Target, an AbiV family abortive infection protein from Bacilli: MSTDNRTHFNIADTINFNSAIDHIVELLNNSFVLLQNNSYGSSAFFAITALEETAKTHFSMYMAHDLSMKKNKDILMNHAKKHSLAISPVFKIGDRLSNALGIEKVDELVLRVNQKNGLMDLRNNAIYWYTDTDGTHFPKDYFDKNMAIELLLFSIESFDDSLVGYTDYSITASHMTDDLFKLAEQQYAKK

Starting design, a 63-residue minibinder: MKKGSLKVYDYNYRKLQRLIRAGDEEELEILVKPVKFFKKLADKELKEALQKILDEYEEYKNQ

The two are predicted to dock like this:
Amino acid sequence: MSTDNRTHFNIADTINFNSAIDHIVELLNNSFVLLQNNSYGSSAFFAITALEETAKTHFSMYMAHDLSMKKNKDILMNHAKKHSLAISPVFKIGDRLSNALGIEKVDELVLRVNQKNGLMDLRNNAIYWYTDTDGTHFPKDYFDKNMAIELLLFSIESFDDSLVGYTDYSITASHMTDDLFKLAEQQYAKK
Amino acid sequence: MKKGSLKVYDYNYRKLQRLIRAGDEEELEILVKPVKFFKKLADKELKEALQKILDEYEEYKNQ
């Protein structure tokens, strides 16, 4: 069961783009539902996954438009690390995230996402337990309410800055994620 | 013009103007390349809306 084009990373039309919008909005909404259920590791997991799907969708639009020039999937995988760099500057065009979390926290999150294996480590720590030289660790040891909110707000803002605007459908979808942003922000304890 | 295409134009125009005020050419390219890509996929009215965004970017570049 193999197709030659299954490894290529691209959005083929507006219907597929709007389906990707729906997919990401669902992940963000699930993150919020889990936040309301005090499941902070699981909430963070869905927020991080939404961020990764946002970066993948944005990268496919930014870099891909001629498959003959991008035949090596390893090149696309190497560019996955550069997604966080490409997303990071977009947060500078608005102040909603900085107003909610403070500039220092936003800078901290950007640096963490840009670290080698940064998103992978965050996602794994959000759902799996593990043991190292310092002991045995569970998601609840790393993810409290504020951390879950920080990741959710970061992921909503990345979605908004990277994908919203290319279709009326995505602009309409952004009203729902704007509501999620407000509801999660209200629960955030600034330090 | 249809309401959907006007919404797309207005949303991207505001984003473009914020990026121009910020003066970061790299961030402007991050907006513009997907606009060019998506214009190829768009129907006539959406294509026209996205083309207006590209025209304004070119006016900025020629200053």
């Amino acid at each position: 069961m193999s197709t030659d084009n299954r490894t290529h990373f691209n959005i083929a039309d507006t219907i597929n783009f709007n389906s990707a919008i729906d997919h990401i909005v669902e992940l963000l909404n699930n993150s919020f539902v889990l936040l309301q259920n005090n499941s902070y590791g699981s909430s963070a997991f869905f927020a991080i996954t939404a961020l990764e799907e946002t970066a993948k969708t944005h990268f496919s639009m930014y870099m891909a438009h001629d498959l003959s020039m991008k035949k090596n999937k390893d090149i696309l995988m190497n560019h996955a690390k550069k997604h966080s760099l490409a997303i990071s500057p977009v947060f500078k065009i608005g102040d909603r995230l900085s107003n909610a979390l403070g500039i220092e926290k936003v800078d901290e999150l950007v640096l963490r996402v840009n670290q080698k294996n940064g998103l992978m480590d965050l996602r794994n720590n959000a759902i799996y337990w593990y043991t190292d030289t310092d002991g045995t660790h569970f998601p609840k040891d790393y993810f409290d309410k504020n951390m879950a909110i920080e990741l959710l707000l970061f992921s909503i803002e990345s979605f908004d800055d990277s994908l919203v605007g290319y279709t009326d459908y995505s602009i309409t979808a952004s009203h729902m994620t704007d509501d999620l942003f407000k509801l999660a922000e209200q629960q955030y304890a600034k330090k | 013009m249809k309401k959907g295409s006007l919404k797309v134009y207005d949303y991207n125009y505001r984003k473009l103007q914020r990026l121009i005020r910020a003066g970061d050419e790299e961030e402007l390219e991050i907006l513009v390349k997907p606009v060019k890509f998506f214009k190829k996929l768009a129907d006539k009215e959406l294509k026209e809306a996205l083309q207006k965004i590209l025209d304004e970017y070119e006016e900025y570049k020629n200053q």

The site combined the target's Asp160 to Ile171 stretch, which holds three aspartates and Tyr166, with its Met61, Tyr62 and Ala12 to Phe17 segment. The binder's first helix lay mainly along the acidic stretch, while its second presented Pro34, Phe37, Phe38 and Leu41 to the remaining surface.

All structures and binding changes described here were computed, not measured. Each design was compared with its parent, the best design up to that point.

## Design 1

p.Tyr11Asp/p.Ala42Leu was predicted to impair binding. The parent's Tyr11 had hydrogen-bonded to target Asp160 and rested on Val164, Gly165 and Ile171, whereas Ala42 only grazed target Thr14. The variant could not be placed reliably, so repulsion from Asp160 was only a possible explanation.

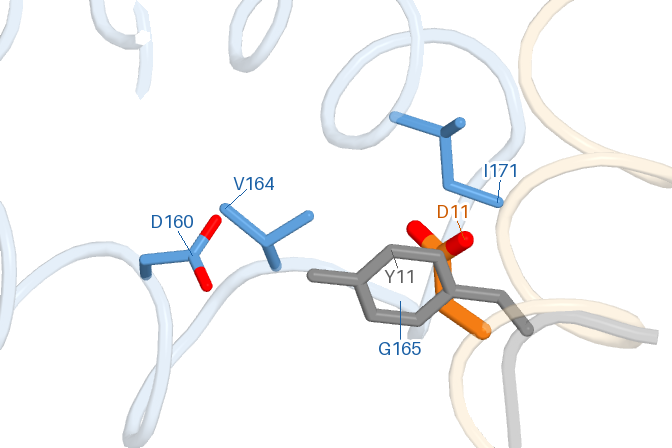
p.Tyr11Asp overlaid on the parent's pose near target Asp160 and Val164, with the old side chain gray, the new one orange and target residues blue. Each close-up shows one of several predicted models, with close polar atoms joined by dashes; the discussion ignores those that don't recur across predictions.

## Design 2

With p.Tyr11Lys/p.Leu41Gly/p.Leu46His, the modelled interface deteriorated. Glycine removed the side chain that had lain against target Ala12 and Asp13, and may have loosened the helix; Leu46 had only brushed target Tyr166. No dependable binding mode emerged, and no single mutation could be blamed.

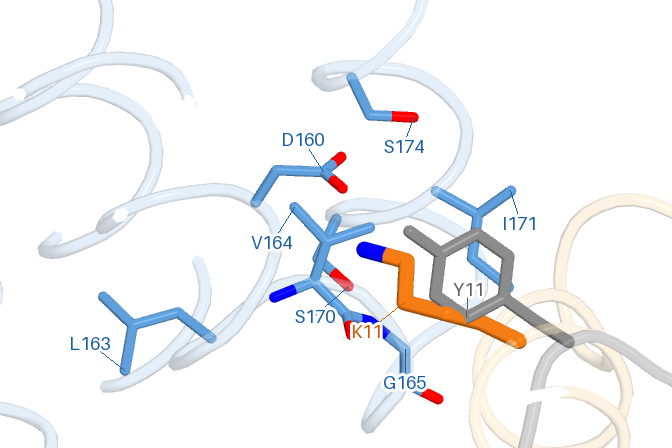
p.Tyr11Lys overlaid on the parent's pose near target Asp160, Val164 and Ile171.

## Design 3

The p.Phe37Ala/p.Leu41Lys variant was expected to be a weaker binder. Phe37 had covered target Met61 and Ala64, so the pair gave up two hydrophobic side chains at the interface. That may have mattered, but the new contacts were too uncertain to read.

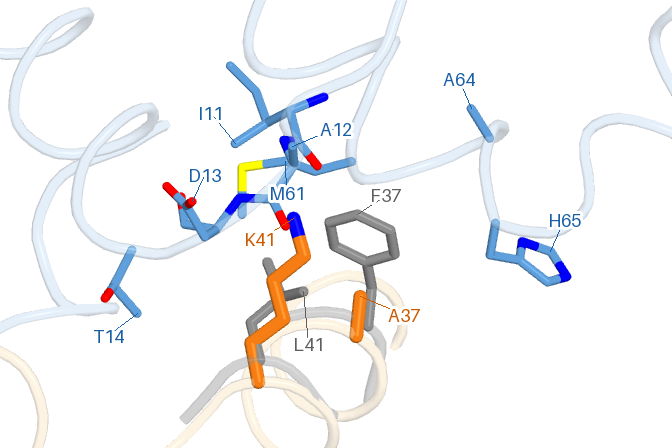
p.Phe37Ala/p.Leu41Lys overlaid on the parent's pose near target Ala12, Asp13 and Met61.

## Design 4

p.Lys33Trp/p.Phe38Tyr also made the modelled interface deteriorate. Lys33 had leaned on target Tyr62, and Phe38 had sat among target Thr14, Phe17, Tyr166 and Thr167. A bulky indole or a buried hydroxyl might have fitted poorly, although the variant's placement was again unresolved.

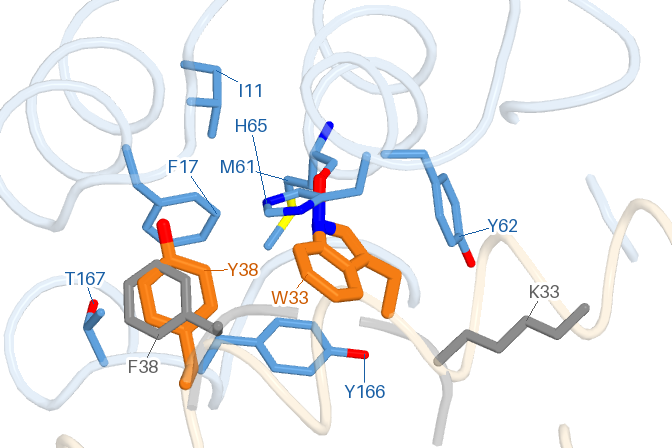
p.Lys33Trp/p.Phe38Tyr with target Phe17, Tyr62 and Tyr166.

## Design 5

p.Lys7Glu/p.Leu31His/p.Pro34Phe was predicted to improve binding and became the parent. Position 7 exchanged a salt bridge with target Asp168 for contact with Ile171. His31 packed against and hydrogen-bonded to target Tyr166, which leucine had hardly reached, and binder Lys15 bonded to it too. Phe34 kept proline's partners, target Met61, Tyr62 and Tyr166, while offering a larger surface and a more regular helical backbone. The three contributions could not be separated.

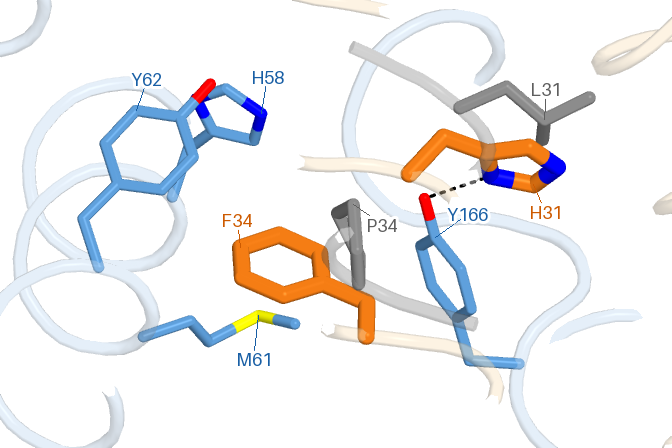
p.Leu31His/p.Pro34Phe with target Met61, Tyr62 and Tyr166.

## Design 6

Predicted binding was essentially unchanged by p.Glu29Gln, which was not kept. Glu29 had only skimmed target Ile75, and glutamine found no lasting partner, suggesting that this charge mattered little.

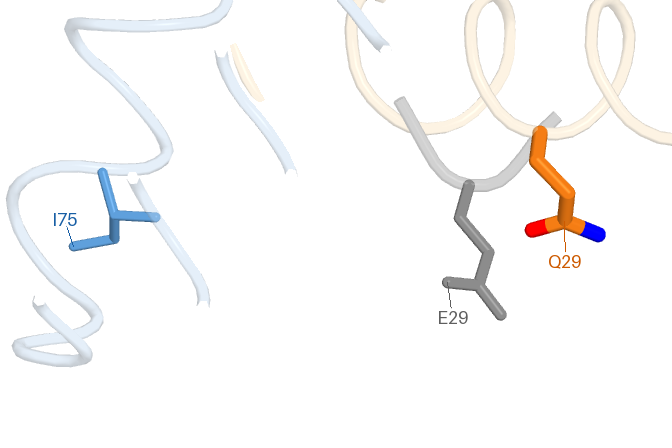
p.Glu29Gln beside target Ile75.

## Design 7

The modelled interface improved with p.Lys33Ala/p.Leu41Gln, and both mutations were carried forward. Alanine gave up Lys33's hydrogen bond to target Asn72. Gln41 preserved leucine's contact with target Asp13 and added hydrogen bonds to the backbone and side chain of Thr14. An amide plausibly suited this polar edge, though the alanine may also have helped.

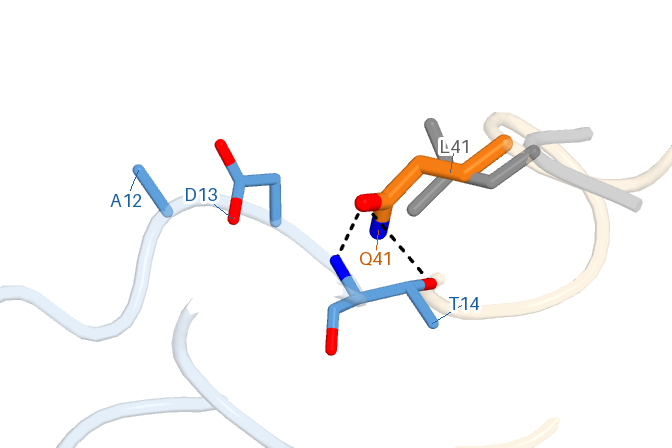
p.Leu41Gln with target Ala12, Asp13 and Thr14.

## Design 8

p.Lys15Thr/p.Phe34Thr was expected to be a much weaker binder. Thr15 lost lysine's hydrogen bond to the backbone of target Asp161. Thr34 still met target Met61 and Tyr166, but no longer His58 or Tyr62. Both replacements were probably too short, and threonine also favors helices less.

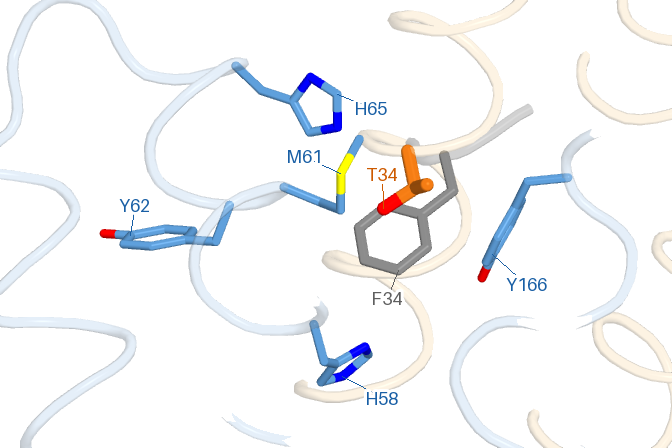
p.Phe34Thr with target His58, Met61, Tyr62 and Tyr166.

## Design 9

On its own, p.Phe37Leu was predicted to improve binding, giving the next parent. Both side chains lay against target Ala12, so the direct contact did not explain the gain. Nearby, binder Gln41 added a hydrogen bond to that alanine's backbone and packed against target Thr14, perhaps because the smaller leucine let the helix settle.

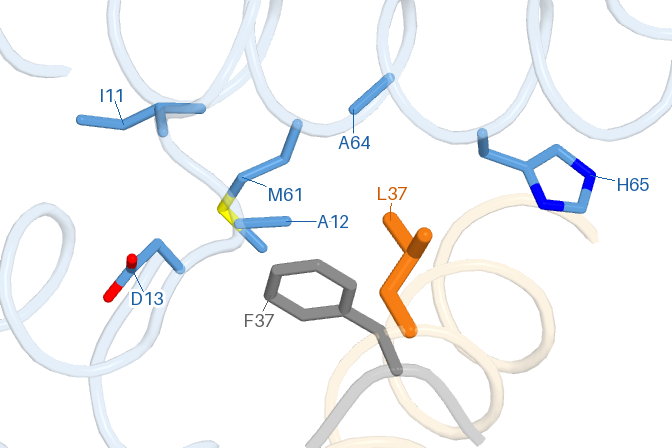
p.Phe37Leu with target Ala12, Asp13 and Met61.

## Design 10

Introducing p.Gly4Ile made the modelled interface deteriorate. Isoleucine pressed against target Asp168, which glycine had scarcely touched, while binder Glu27 lost contact with target Val90. In this parent, covering a carboxylate without gaining a hydrophobic partner may have been a poor trade.

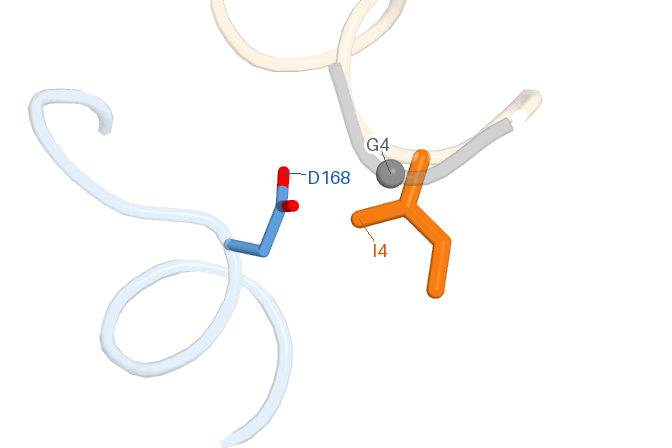
p.Gly4Ile beside target Asp168.

## Design 11

p.Tyr11Lys/p.Ile30Glu was predicted to impair binding. Lys11 kept tyrosine's contacts with target Val164, Gly165 and Ile171 and formed a salt bridge with Asp160. Glu30 hydrogen-bonded to target His58 and Tyr62, where isoleucine had only brushed His58. These gains did not account for the result; the cost of partly burying glutamate was one possibility.

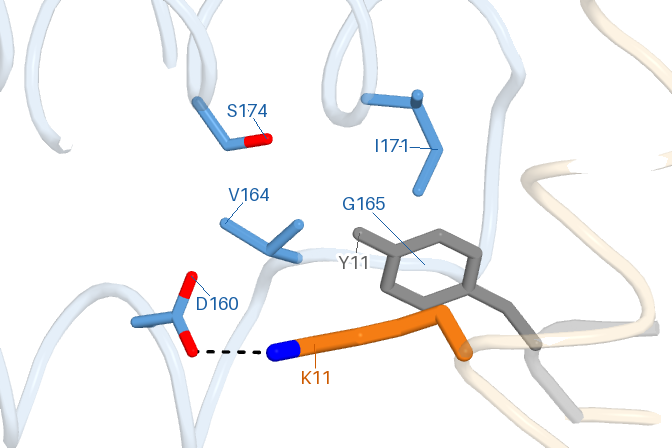
p.Tyr11Lys with target Asp160, Val164, Gly165 and Ile171.

## Design 12

The modelled interface deteriorated sharply with p.His31Ile/p.Lys40Tyr. Ile31 could not make histidine's hydrogen bond to target Tyr166 and hardly touched the ring, and binder Asn12 and Lys15 lost hold of it as well. Position 40 went from grazing target Ser68 to having no regular partner. Disruption around Tyr166 seemed the likelier cause, though it was not isolated.

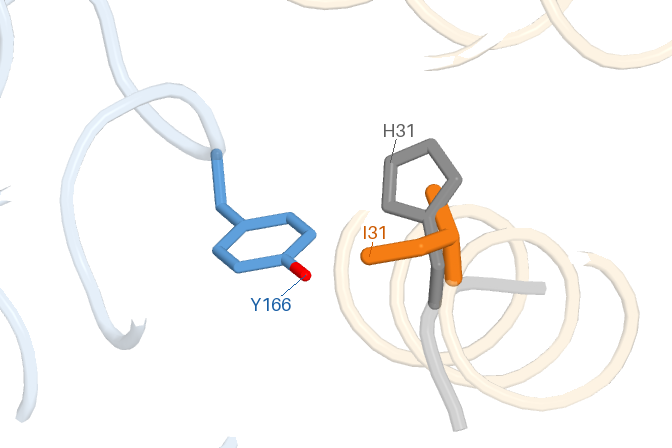
p.His31Ile beside target Tyr166.

## Design 13

The single mutation p.Gln41Ser gave what was expected to be a weaker binder. Serine kept a hydrogen bond to target Thr14 but lost glutamine's bonds to the Ala12 and Thr14 backbone, along with its packing. Polarity was apparently insufficient without reach.

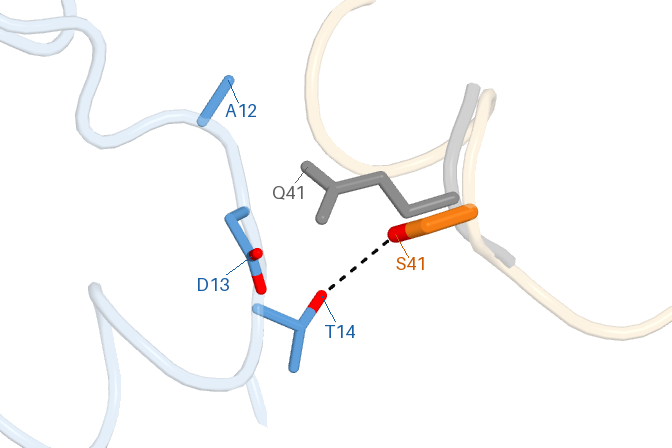
p.Gln41Ser with target Ala12, Asp13 and Thr14.

## Design 14

Together, p.Gly4Ile/p.Tyr11Lys were predicted to improve binding, and this became the parent. The binder shifted, and Ile4 now reached target Ile171 as well as Asp168. Lys11 formed its salt bridge with target Asp160 while retaining tyrosine's packing partners. Binder Glu7 hydrogen-bonded to target His175, although binder Asp43 came close to the like charge of target Asp168.

Both mutations had appeared in unsuccessful designs, Ile4 alone and Lys11 only with other changes. The shift may have given isoleucine the hydrophobic partner it had lacked.

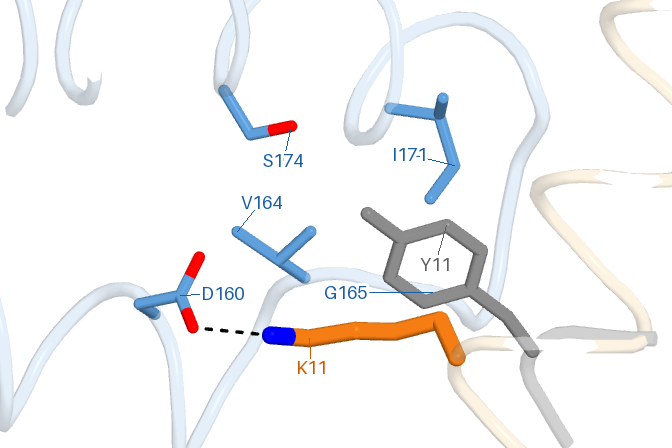
p.Tyr11Lys with target Asp160, Val164, Ile171 and Ser174.

## Design 15

p.Lys11Leu was predicted to impair binding severely. Leucine still touched target Gly165 and Ile171, but lost Val164 and the Asp160 salt bridge, and binder Glu7 let go of target His175. This single change suggested that lysine's length and charged tip mattered more than hydrophobicity alone.

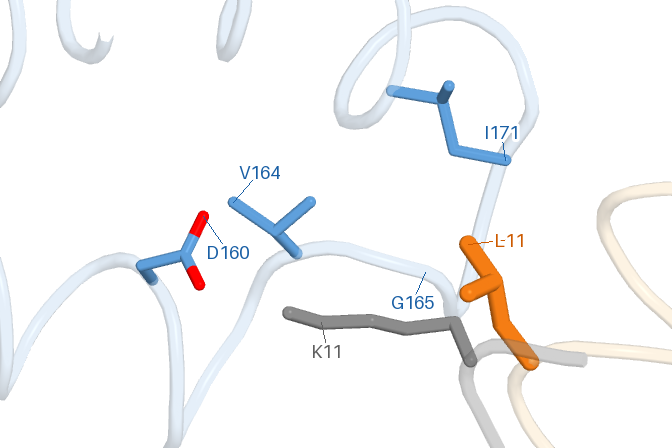
p.Lys11Leu with target Asp160, Val164, Gly165 and Ile171.

## Design 16

With p.Ile4Leu/p.Gln41Asn, the design was expected to be a weaker binder. Leu4 kept both of isoleucine's partners, target Asp168 and Ile171. Asn41, one methylene shorter than glutamine, made no sustained contact with target Ala12, Asp13 or Thr14. That loss was the more probable cause, consistent with the serine result.

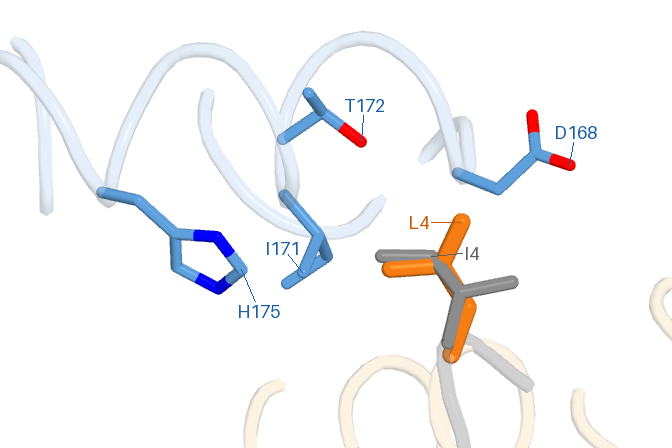
p.Ile4Leu with target Asp168, Ile171 and His175.

## Design 17

p.Lys39Ala left the modelled interface about the same and was not adopted. Neither side chain engaged the target consistently, and a new hydrogen bond from binder Arg18 to the backbone of target Lys92 brought no evident advantage.

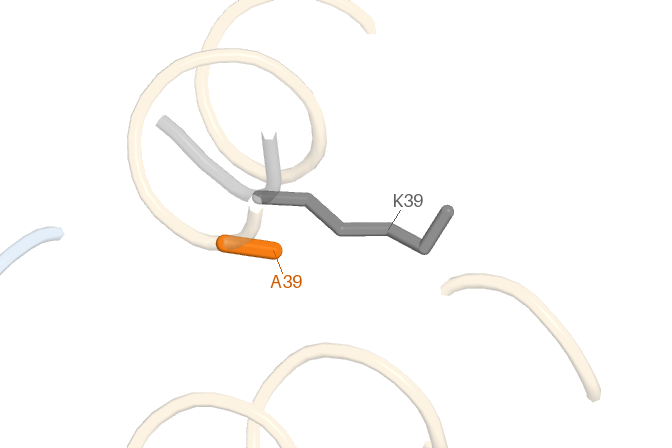
p.Lys39Ala, with no target residue near enough to be drawn.

## The final design

Design 14 was the best overall and was expected to be a much stronger binder than the start, with a confidently modelled interface. It carried p.Gly4Ile/p.Lys7Glu/p.Tyr11Lys/p.Leu31His/p.Lys33Ala/p.Pro34Phe/p.Phe37Leu/p.Leu41Gln.

Final sequence: MKKISLEVYDKNYRKLQRLIRAGDEEELEIHVAFVKLFKKQADKELKEALQKILDEYEEYKNQ

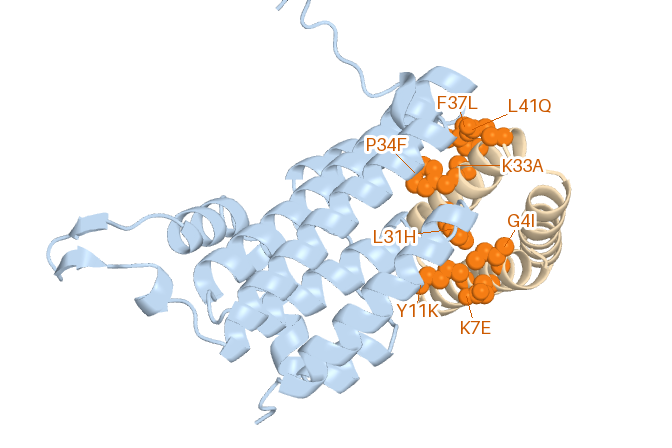
The final complex, with the target pale blue, the binder pale orange and side chains that differ from the start as orange spheres.

## What the predictions favored

Single mutations gave the clearest guidance. At binder position 11, the predictions favored lysine over leucine, reaching across target Val164 and Gly165 to Asp160. At 41 they favored glutamine, long enough to hydrogen-bond along target Ala12 to Thr14, and at neighboring 37, leucine over phenylalanine.

Combined mutations supported, less directly, a hydrophobic center with Phe34 against target Met61 and Tyr62 and Phe38 against target Phe17. Both rings also met target Tyr166, whose hydrogen bonds came from binder His31 and Lys15. A hydrophobic residue at binder position 4 was favored only alongside Lys11, where it reached target Ile171.

The changes to avoid were shorter side chains at binder position 41, leucine at 11 and, more tentatively, threonine at 15 or 34, isoleucine at 31 and acids at 11 or 30. Removing the charge at 29 or 39 made little predicted difference.